Editing a minibinder against UPF0102 protein A3B66_04435

The starting design was an 85-residue minibinder that laid its second and third helices against a largely hydrophobic helical surface of its target, the bacterial UPF0102 protein A3B66_04435. Nothing here was measured in an experiment: the structures and the effects on binding were all computed.

Target sequence: MPKLPPSFKPTNYLRGMIAEIYAILYLTLKGYRILAWRYKTPVGEVDIIAKRGRVVSFVEVKLRPDMDSGLYAITPRAQQRIARAAGHFMVSHPRLQALSQRFDALVVCGFLVRHLDNAWISPT

Starting binder sequence: QPSSSLVRYDREEFVRYFRRLAARQGLDPDAAEELAEEFLEMMSGESGEIVFPARLQAAFERVLDRFLRYVVELEDDEEEEEEEQ

Modelled complex:
Amino acid sequence: MPKLPPSFKPTNYLRGMIAEIYAILYLTLKGYRILAWRYKTPVGEVDIIAKRGRVVSFVEVKLRPDMDSGLYAITPRAQQRIARAAGHFMVSHPRLQALSQRFDALVVCGFLVRHLDNAWISPT
Amino acid sequence: QPSSSLVRYDREEFVRYFRRLAARQGLDPDAAEELAEEFLEMMSGESGEIVFPARLQAAFERVLDRFLRYVVELEDDEEEEEEEQ
């Protein structure tokens, strides 16, 4: 009997990872260099870290069913976790510390991408 | 100026390509085919094909390899964490 998966239905987690792949391709097309994907630390995580010119962007990717359902809401808790992971990254990469930091959201809905640069300002 | 040339995978071409990459990571062929179908659903749009600028081919392959490795490692990491408790 062949071992076929009975019905492999992607979880929201796996669909989120596929959306991140699409985001990476989008950012690459726009001239970004991808520095990290799914950067995890004990204190937080960042979906994508990318650089273009003298700016390091810490990007949160959101997969949404449509573009008009509160696309920009990144909770204060998520913002803090991203900021902590960004600090961890910059300590580990001293050659990047002179560059400007930016916190972005990238919303994926089907083939539509909305890149919100400077989506929020990092808390102190 | 960006290149106007495109890379194009129809469904059969993409599934075959994806399964080849997945086999290098040791992923079950049936699981690989179902993941490939999900990529087609999310990325092909109404055409049923995956299409992107040719200059992105190497980046596309690299990120797919990392995705497949991550999927396999995620299962191993979960087993490792359970054993450590």
């Amino acid at each position: 009997m062949p071992k076929l998966p009975p019905s492999f239905k992607p979880t929201n987690y796996l669909r989120g990872m596929i959306a991140e792949i699409y985001a990476i391709l989008y950012l690459t097309l726009k001239g970004y260099r991808i520095l990290a994907w799914r950067y995890k630390t004990p204190v937080g995580e960042v979906d994508i870290i990318a650089k273009r010119g003298r700016v390091v962007s810490f990007v949160e990717v959101k997969l949404r069913p449509d573009m008009d359902s509160g696309l920009y809401a990144i909770t204060p808790r998520a913002q803090q976790r991203i900021a902590r992971a960004a600090g961890h990254f910059m300590v580990s990469h001293p050659r990047l510390q002179a560059l400007s930091q930016r916190f972005d959201a990238l919303v994926v809905c089907g083939f539509l991408v909305r890149h919100l640069d400077n989506a929020w300002i990092s808390p102190t | 100026q960006p290149s106007s040339s495109l890379v194009r995978y129809d469904r059969e071409e993409f599934v075959r390509y994806f399964r080849r990459l997945a086999a290098r990571q040791g992923l079950d062929p049936d699981a690989a085919e179902e993941l490939a179908e999900e990529f087609l659903e999310m990325m092909s749009g109404e055409s049923g094909e995956i299409v992107f600028p040719a200059r992105l081919q190497a980046a596309f392959e690299r990120v797919l390899d990392r995705f497949l490795r991550y999927v396999v490692e995620l299962e191993d990491d979960e087993e490792e964490e359970e054993e450590e408790q």

From the binder's second helix, Phe39, Met42 and Met43 covered the target around Ile18, Ile21 and Tyr22, while Glu38 formed a salt bridge with target Arg15. From the third, Leu56, Phe60, Val63, Phe67 and Tyr70 followed the target helix from Leu29 back to Met17. Target Trp37, on a neighboring strand, lay against binder Val63, Arg66 and Phe67. Every edit was made to the binder, starting from the best version so far, called the working design.

The first design carried p.Glu46Pro and was favored by the calculation. The glutamate, in the loop after the second helix, had made no lasting contact, whereas proline rested against target Phe111. Proline rings pair well with aromatic faces and also stiffen loops, and either effect may have helped. Binder Val71 also picked up target Phe8. The edit was kept.

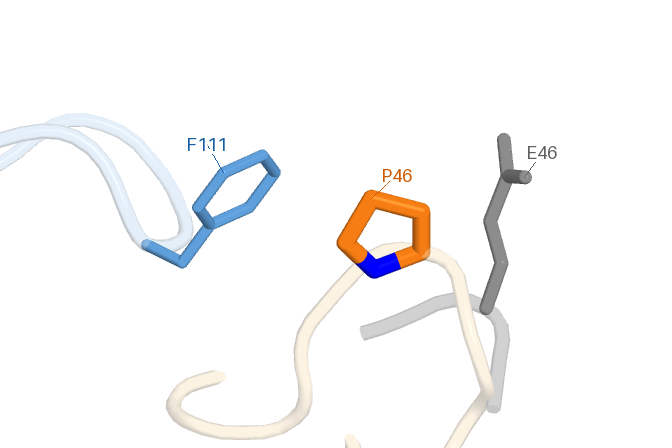
The p.Glu46Pro edit beside target Phe111, with the old side chain in gray, the new one in orange and the target in blue. The close-ups each come from a single predicted structure, whose polar contacts are dashed; the description keeps to bonds found in a majority of the models.

Combining p.Pro46Glu with p.Arg55Leu gave a design that was inferior by the score. Restoring glutamate removed the contact with target Phe111, while position 55 in the third helix only grazed target Leu29 with either side chain. Losing the proline was therefore the likelier cause.

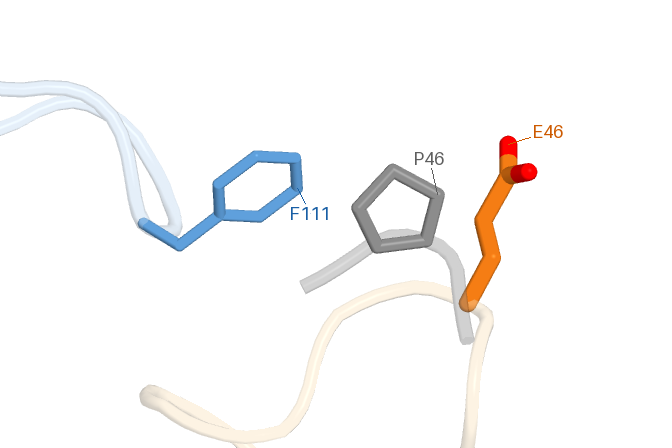
The p.Pro46Glu edit beside target Phe111.

With p.Leu35Glu and p.Gly45Ala, predicted affinity decreased sharply. Leu35, in the second helix, had lain against target Phe8 and Leu14, and loop residue Gly45 had brushed target Phe111. The edited binder could not be placed reliably. A charge would be costly among those nonpolar neighbors of position 35, although the two edits were not separated.

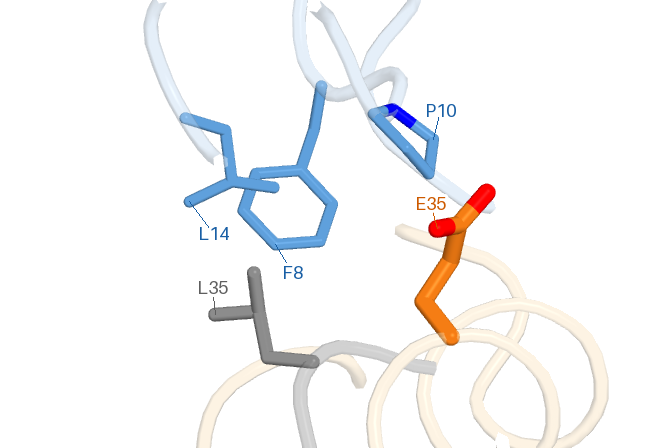
The p.Leu35Glu edit, overlaid on the earlier pose, with target Phe8, Pro10 and Leu14.

Late in the third helix, p.Glu75Met was predicted to be deleterious. The side chain exchanged target Pro5 for Phe8. Binder Glu38 and Phe67 gained contacts with target Pro10 and Ile18, respectively, but binder Leu35 lost target Leu14. The added hydrophobic group seemed to rearrange the packing without improving it.

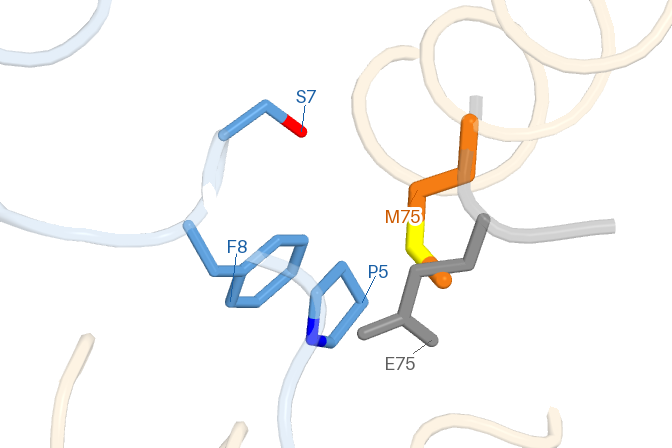
The p.Glu75Met edit near target Pro5, Ser7 and Phe8.

The pair p.Phe60Leu and p.Val63Met was strongly disfavored by the calculation. In the middle of the third helix, Phe60 had met target Leu25, and Val63 had met target Ile21 and Ile24. No dependable binding arrangement remained. Both replacements were hydrophobic, which suggested that shape mattered at one or both sites.

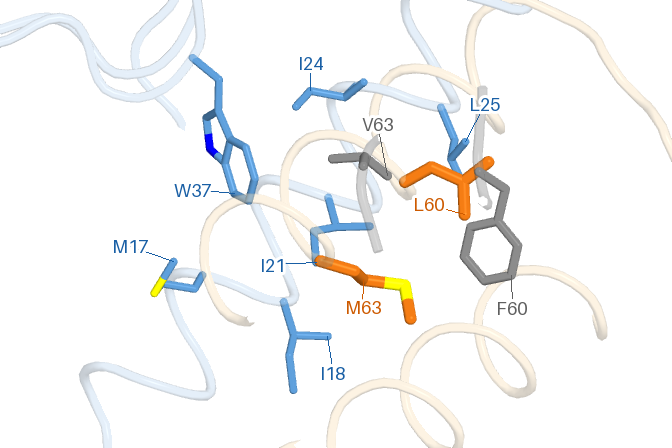
The p.Phe60Leu and p.Val63Met edits, overlaid on the earlier pose, with target residues including Ile21, Ile24 and Leu25.

On its own, p.Phe67Ile made the design far less likely to bind, by the model. The phenylalanine had spanned target Met17, Ile21 and Trp37, and without it the binder's position became uncertain. A shorter, branched side chain probably could not bridge the target's helix and strand as the flat ring had.

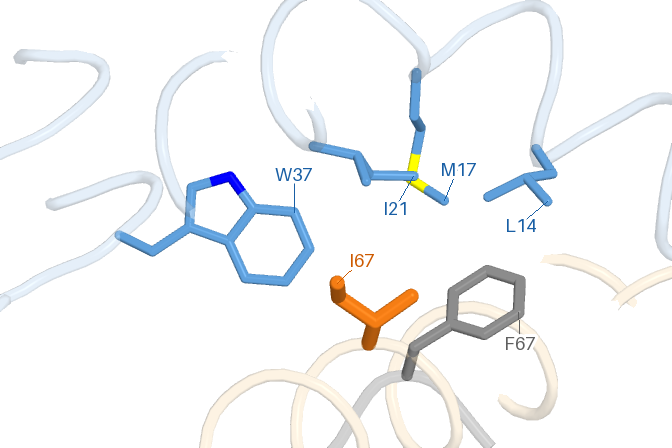
The p.Phe67Ile edit among target Leu14, Met17, Ile21 and Trp37.

A design with p.Pro46Thr and p.Phe60Tyr was far inferior by the score. It altered the partners of target Phe111 and Leu25 together and yielded no convincing complex. The missing proline ring, a new hydroxyl in nonpolar surroundings, or both could have been responsible.

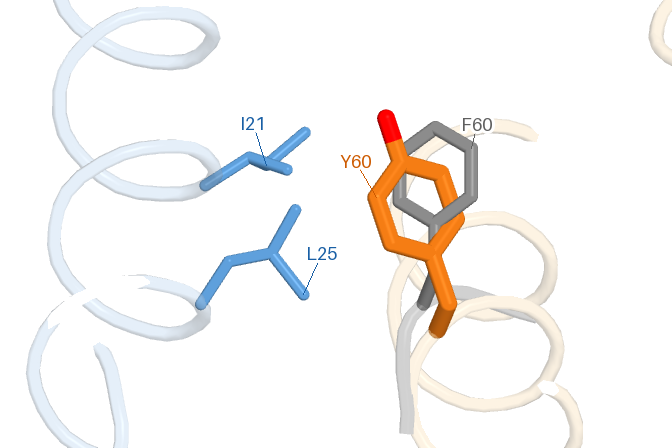
The p.Phe60Tyr edit, overlaid on the earlier pose, with target Ile21 and Leu25.

Predicted affinity decreased steeply with p.Val71Ala. This third-helix valine had touched target Phe8, and the alanine design had no well-defined placement. Trimming the side chain to a methyl group may have left too little nonpolar surface to support this end of the interface.

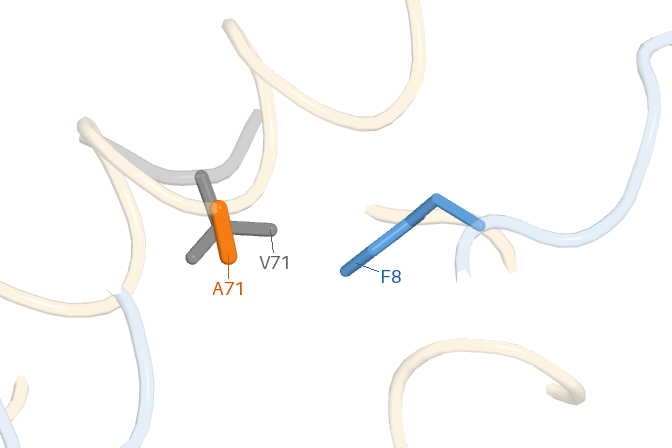
The p.Val71Ala edit beside target Phe8.

The single edit p.Phe60Ile was predicted to be highly deleterious. With the ring that had met target Leu25 gone, the model could not settle on a complex. Isoleucine is hydrophobic too, but it branches close to the backbone and presumably lacked the reach or shape for this site.

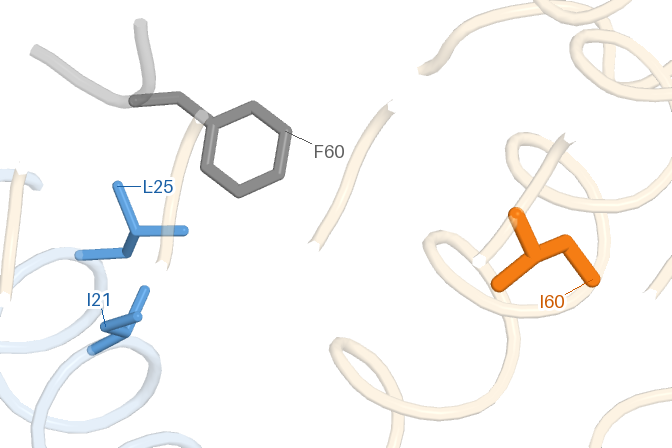
The p.Phe60Ile edit, overlaid on the earlier pose, with target Ile21 and Leu25.

Next came p.Phe67Leu, which the calculation strongly disfavored. The fit against target Met17, Ile21 and Trp37 gave way to an uncertain pose. Leucine suits a helix better than isoleucine does, so the similar results pointed toward a need for the broad aromatic ring.

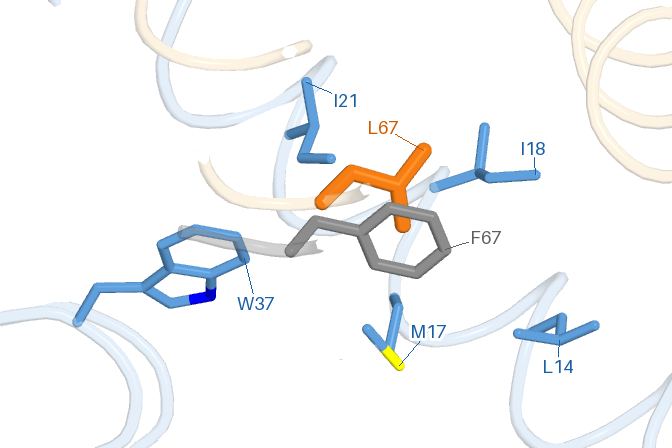
The p.Phe67Leu edit among target Leu14, Met17, Ile18, Ile21 and Trp37.

The design bearing p.Leu35Val was much less likely to bind, by the model. Leucine had reached target Phe8 and Leu14, while valine left no trustworthy interface to inspect. No charge was introduced this time, so shorter reach or valine's weaker preference for helices may have been enough.

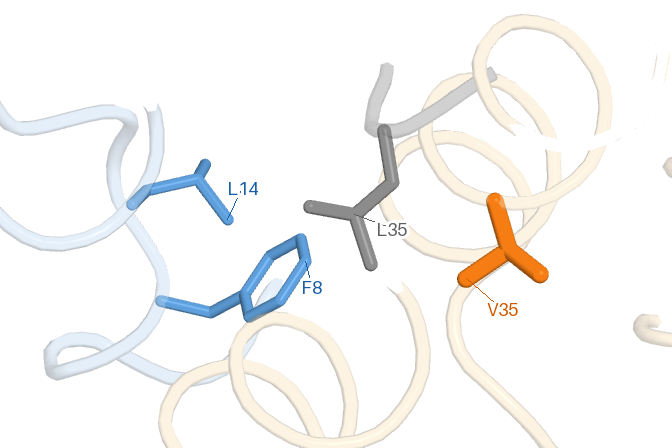
The p.Leu35Val edit, overlaid on the earlier pose, with target Phe8 and Leu14.

In the third helix, p.Tyr70Glu caused a large decrease in predicted affinity. Tyrosine had both hydrogen-bonded to target Tyr13 and leaned on target Met17, and the edited binder found no clear seat. Glutamate can accept hydrogen bonds, but its charged end was probably a poor substitute for a ring beside methionine.

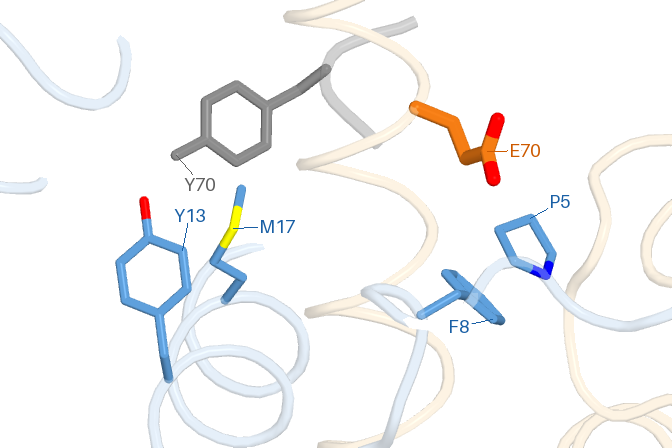
The p.Tyr70Glu edit, overlaid on the earlier pose, with target Pro5, Phe8, Tyr13 and Met17.

Adding p.Ala59Leu to the working design, which still differed from the start only by Pro46, made it far superior by the score. Alanine in the third helix had scarcely reached target Leu25 and Thr28, whereas leucine settled against Ile24 and Thr28, apparently filling unused space. Contacts shifted elsewhere too. Binder Glu34 gained target Phe8, and binder Leu35 and Glu38 gained target Pro10, while binder Leu35, Met42 and Val71 lost target Leu14, Arg15 and Phe8, respectively. The edit was carried forward.

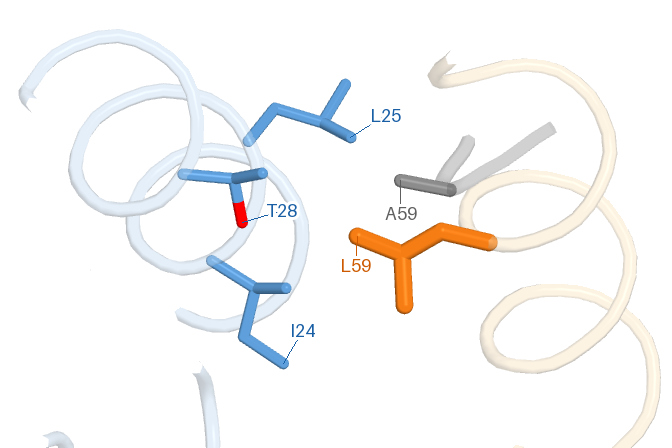
The p.Ala59Leu edit beside target Ile24, Leu25 and Thr28.

Together, p.Ala31Val and p.Val63Leu were predicted to be beneficial. Position 31, in the second helix, gave up its contact with target Phe8. Leu63 retained target Ile21 and Trp37 and added Ile24, which binder Leu59 released. Binder Glu41 also formed a salt bridge with target Arg15, and binder Met42 reached target Val108. Fuller packing at position 63 was a plausible explanation, but neither edit was tested alone. Both entered the working design.

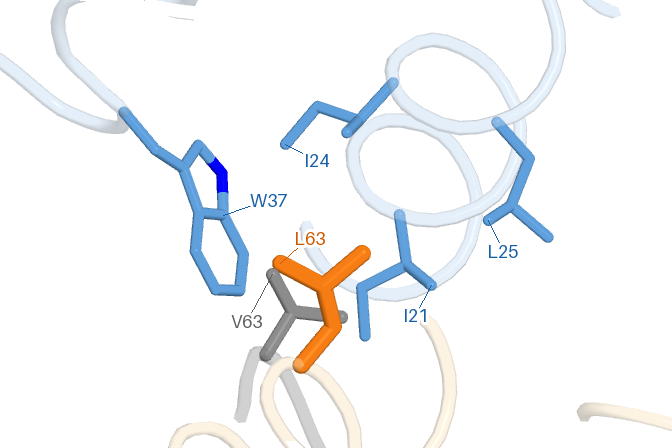
The p.Val63Leu edit among target Ile21, Ile24, Leu25 and Trp37.

The charge reversal p.Glu73Arg was predicted to be neutral. Neither side chain made sustained contact with the target from this third-helix position, which probably explained the indifference. The working design kept its glutamate.

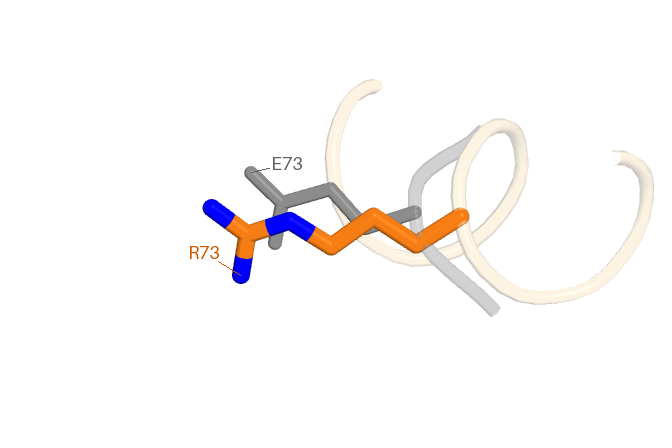
The p.Glu73Arg edit, with no target residue near enough to be drawn.

A design combining p.Leu27Ile and p.Phe60His was disfavored by the calculation. Loop position 27 went from no stable contact to skimming target Pro2 and Leu4. His60 kept target Leu25 but traded Ile21 for packing and a hydrogen bond with Tyr22. Despite some new contacts elsewhere, binder Met42 lost target Val108 and a backbone hydrogen bond to Phe111, and binder Tyr70 lost target Leu14. The gains apparently did not repay the losses, though neither edit could be blamed alone.

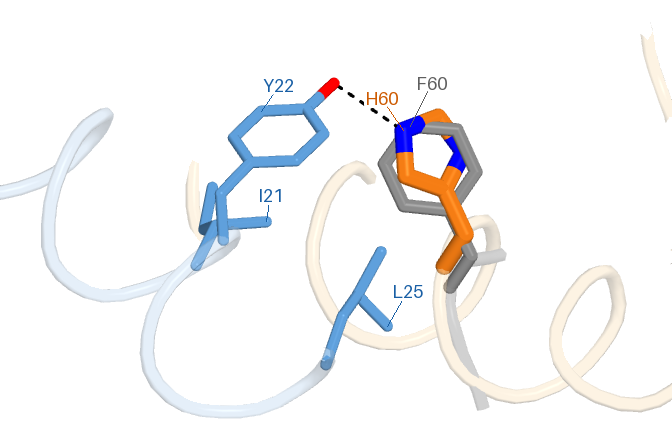
The p.Phe60His edit beside target Ile21, Tyr22 and Leu25.

Tried again in the updated working design, p.Leu35Val was far inferior by the score. The binder again lacked a reliable placement, even though Leu35 by then only brushed target Leu14. Those contacts did not explain so large an effect, and the leucine may instead have supported the binder's own fold.

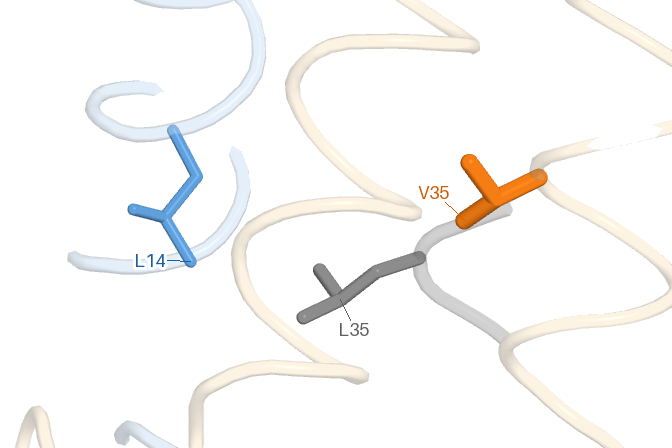
The p.Leu35Val edit, overlaid on the earlier pose, with target Leu14.

Predicted affinity was essentially unchanged by p.Val31Asn. Asparagine touched target Phe8 where valine had no steady partner, but that contact with a target loop seemed to add little. The edit was not retained.

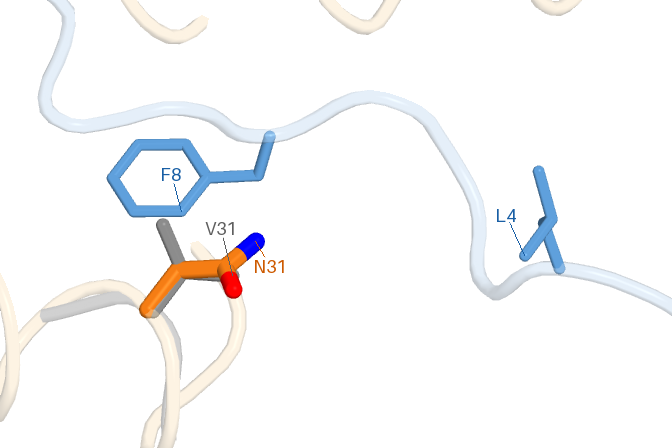
The p.Val31Asn edit near target Leu4 and Phe8.

The pair p.Asp28Leu and p.Glu38Val came out about level by the score. In the loop, Leu28 sat against target Pro2, which aspartate had only grazed. Val38 gave up the salt bridge to target Arg15 but packed against Pro10, Arg15 and Ile18. Binder Leu27 and Val72 gained target Lys3, while binder Met42 gained target Arg15 and lost Val108 and the backbone bond to Phe111. These changes may have canceled out, and neither edit was kept.

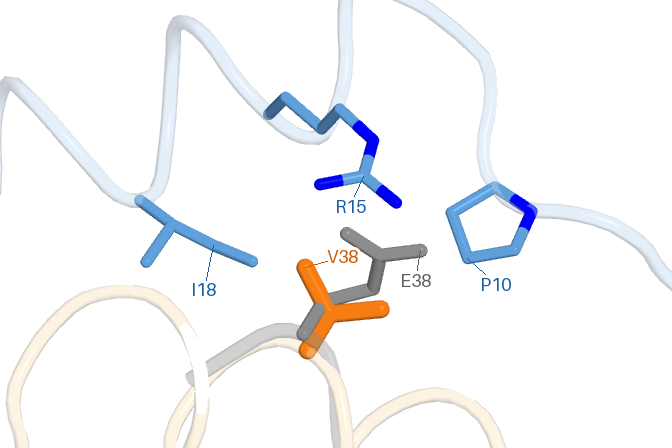
The p.Glu38Val edit beside target Pro10, Arg15 and Ile18.

The best design overall carried p.Ala31Val, p.Glu46Pro, p.Ala59Leu and p.Val63Leu. It was far superior to the start by the score, and its interface was predicted with confidence.

Final binder sequence: QPSSSLVRYDREEFVRYFRRLAARQGLDPDVAEELAEEFLEMMSGPSGEIVFPARLQALFERLLDRFLRYVVELEDDEEEEEEEQ

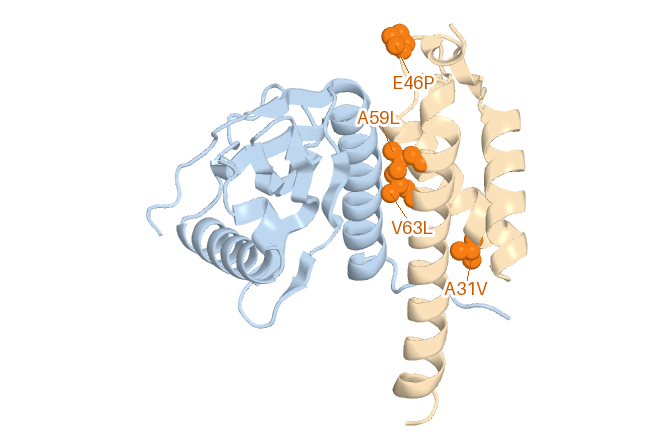
The whole final complex, with the target in pale blue, the binder in pale orange and the side chains that differ from the start as orange spheres.

Against this target, the predictions favored closely fitted hydrophobic side chains along the helix from Tyr13 to Leu29 and against neighboring Trp37. On the binder's third helix, that meant phenylalanine at 60 and 67, tyrosine at 70, valine over alanine at 71, and leucine at 59, the edit with the largest predicted gain. Leucine at 63 was favored as part of a pair. On the second helix, leucine was preferred at 35, while Phe39, Met42 and Met43 supplied packing that was never varied. At the edge, binder Pro46 suited target Phe111, and binder Glu38 and Glu41 paired with target Arg15, although one design lost the Glu38 salt bridge at no net predicted cost.

The predictions argued against replacing the central aromatic rings with aliphatic side chains, shortening Leu35 or Val71, or putting a negative charge at 70 and probably at 35. New contacts with the target's N-terminal loop brought no consistent benefit. What the calculations favored was keeping the aromatic core intact and filling the space beside it with nonpolar side chains of matching shape.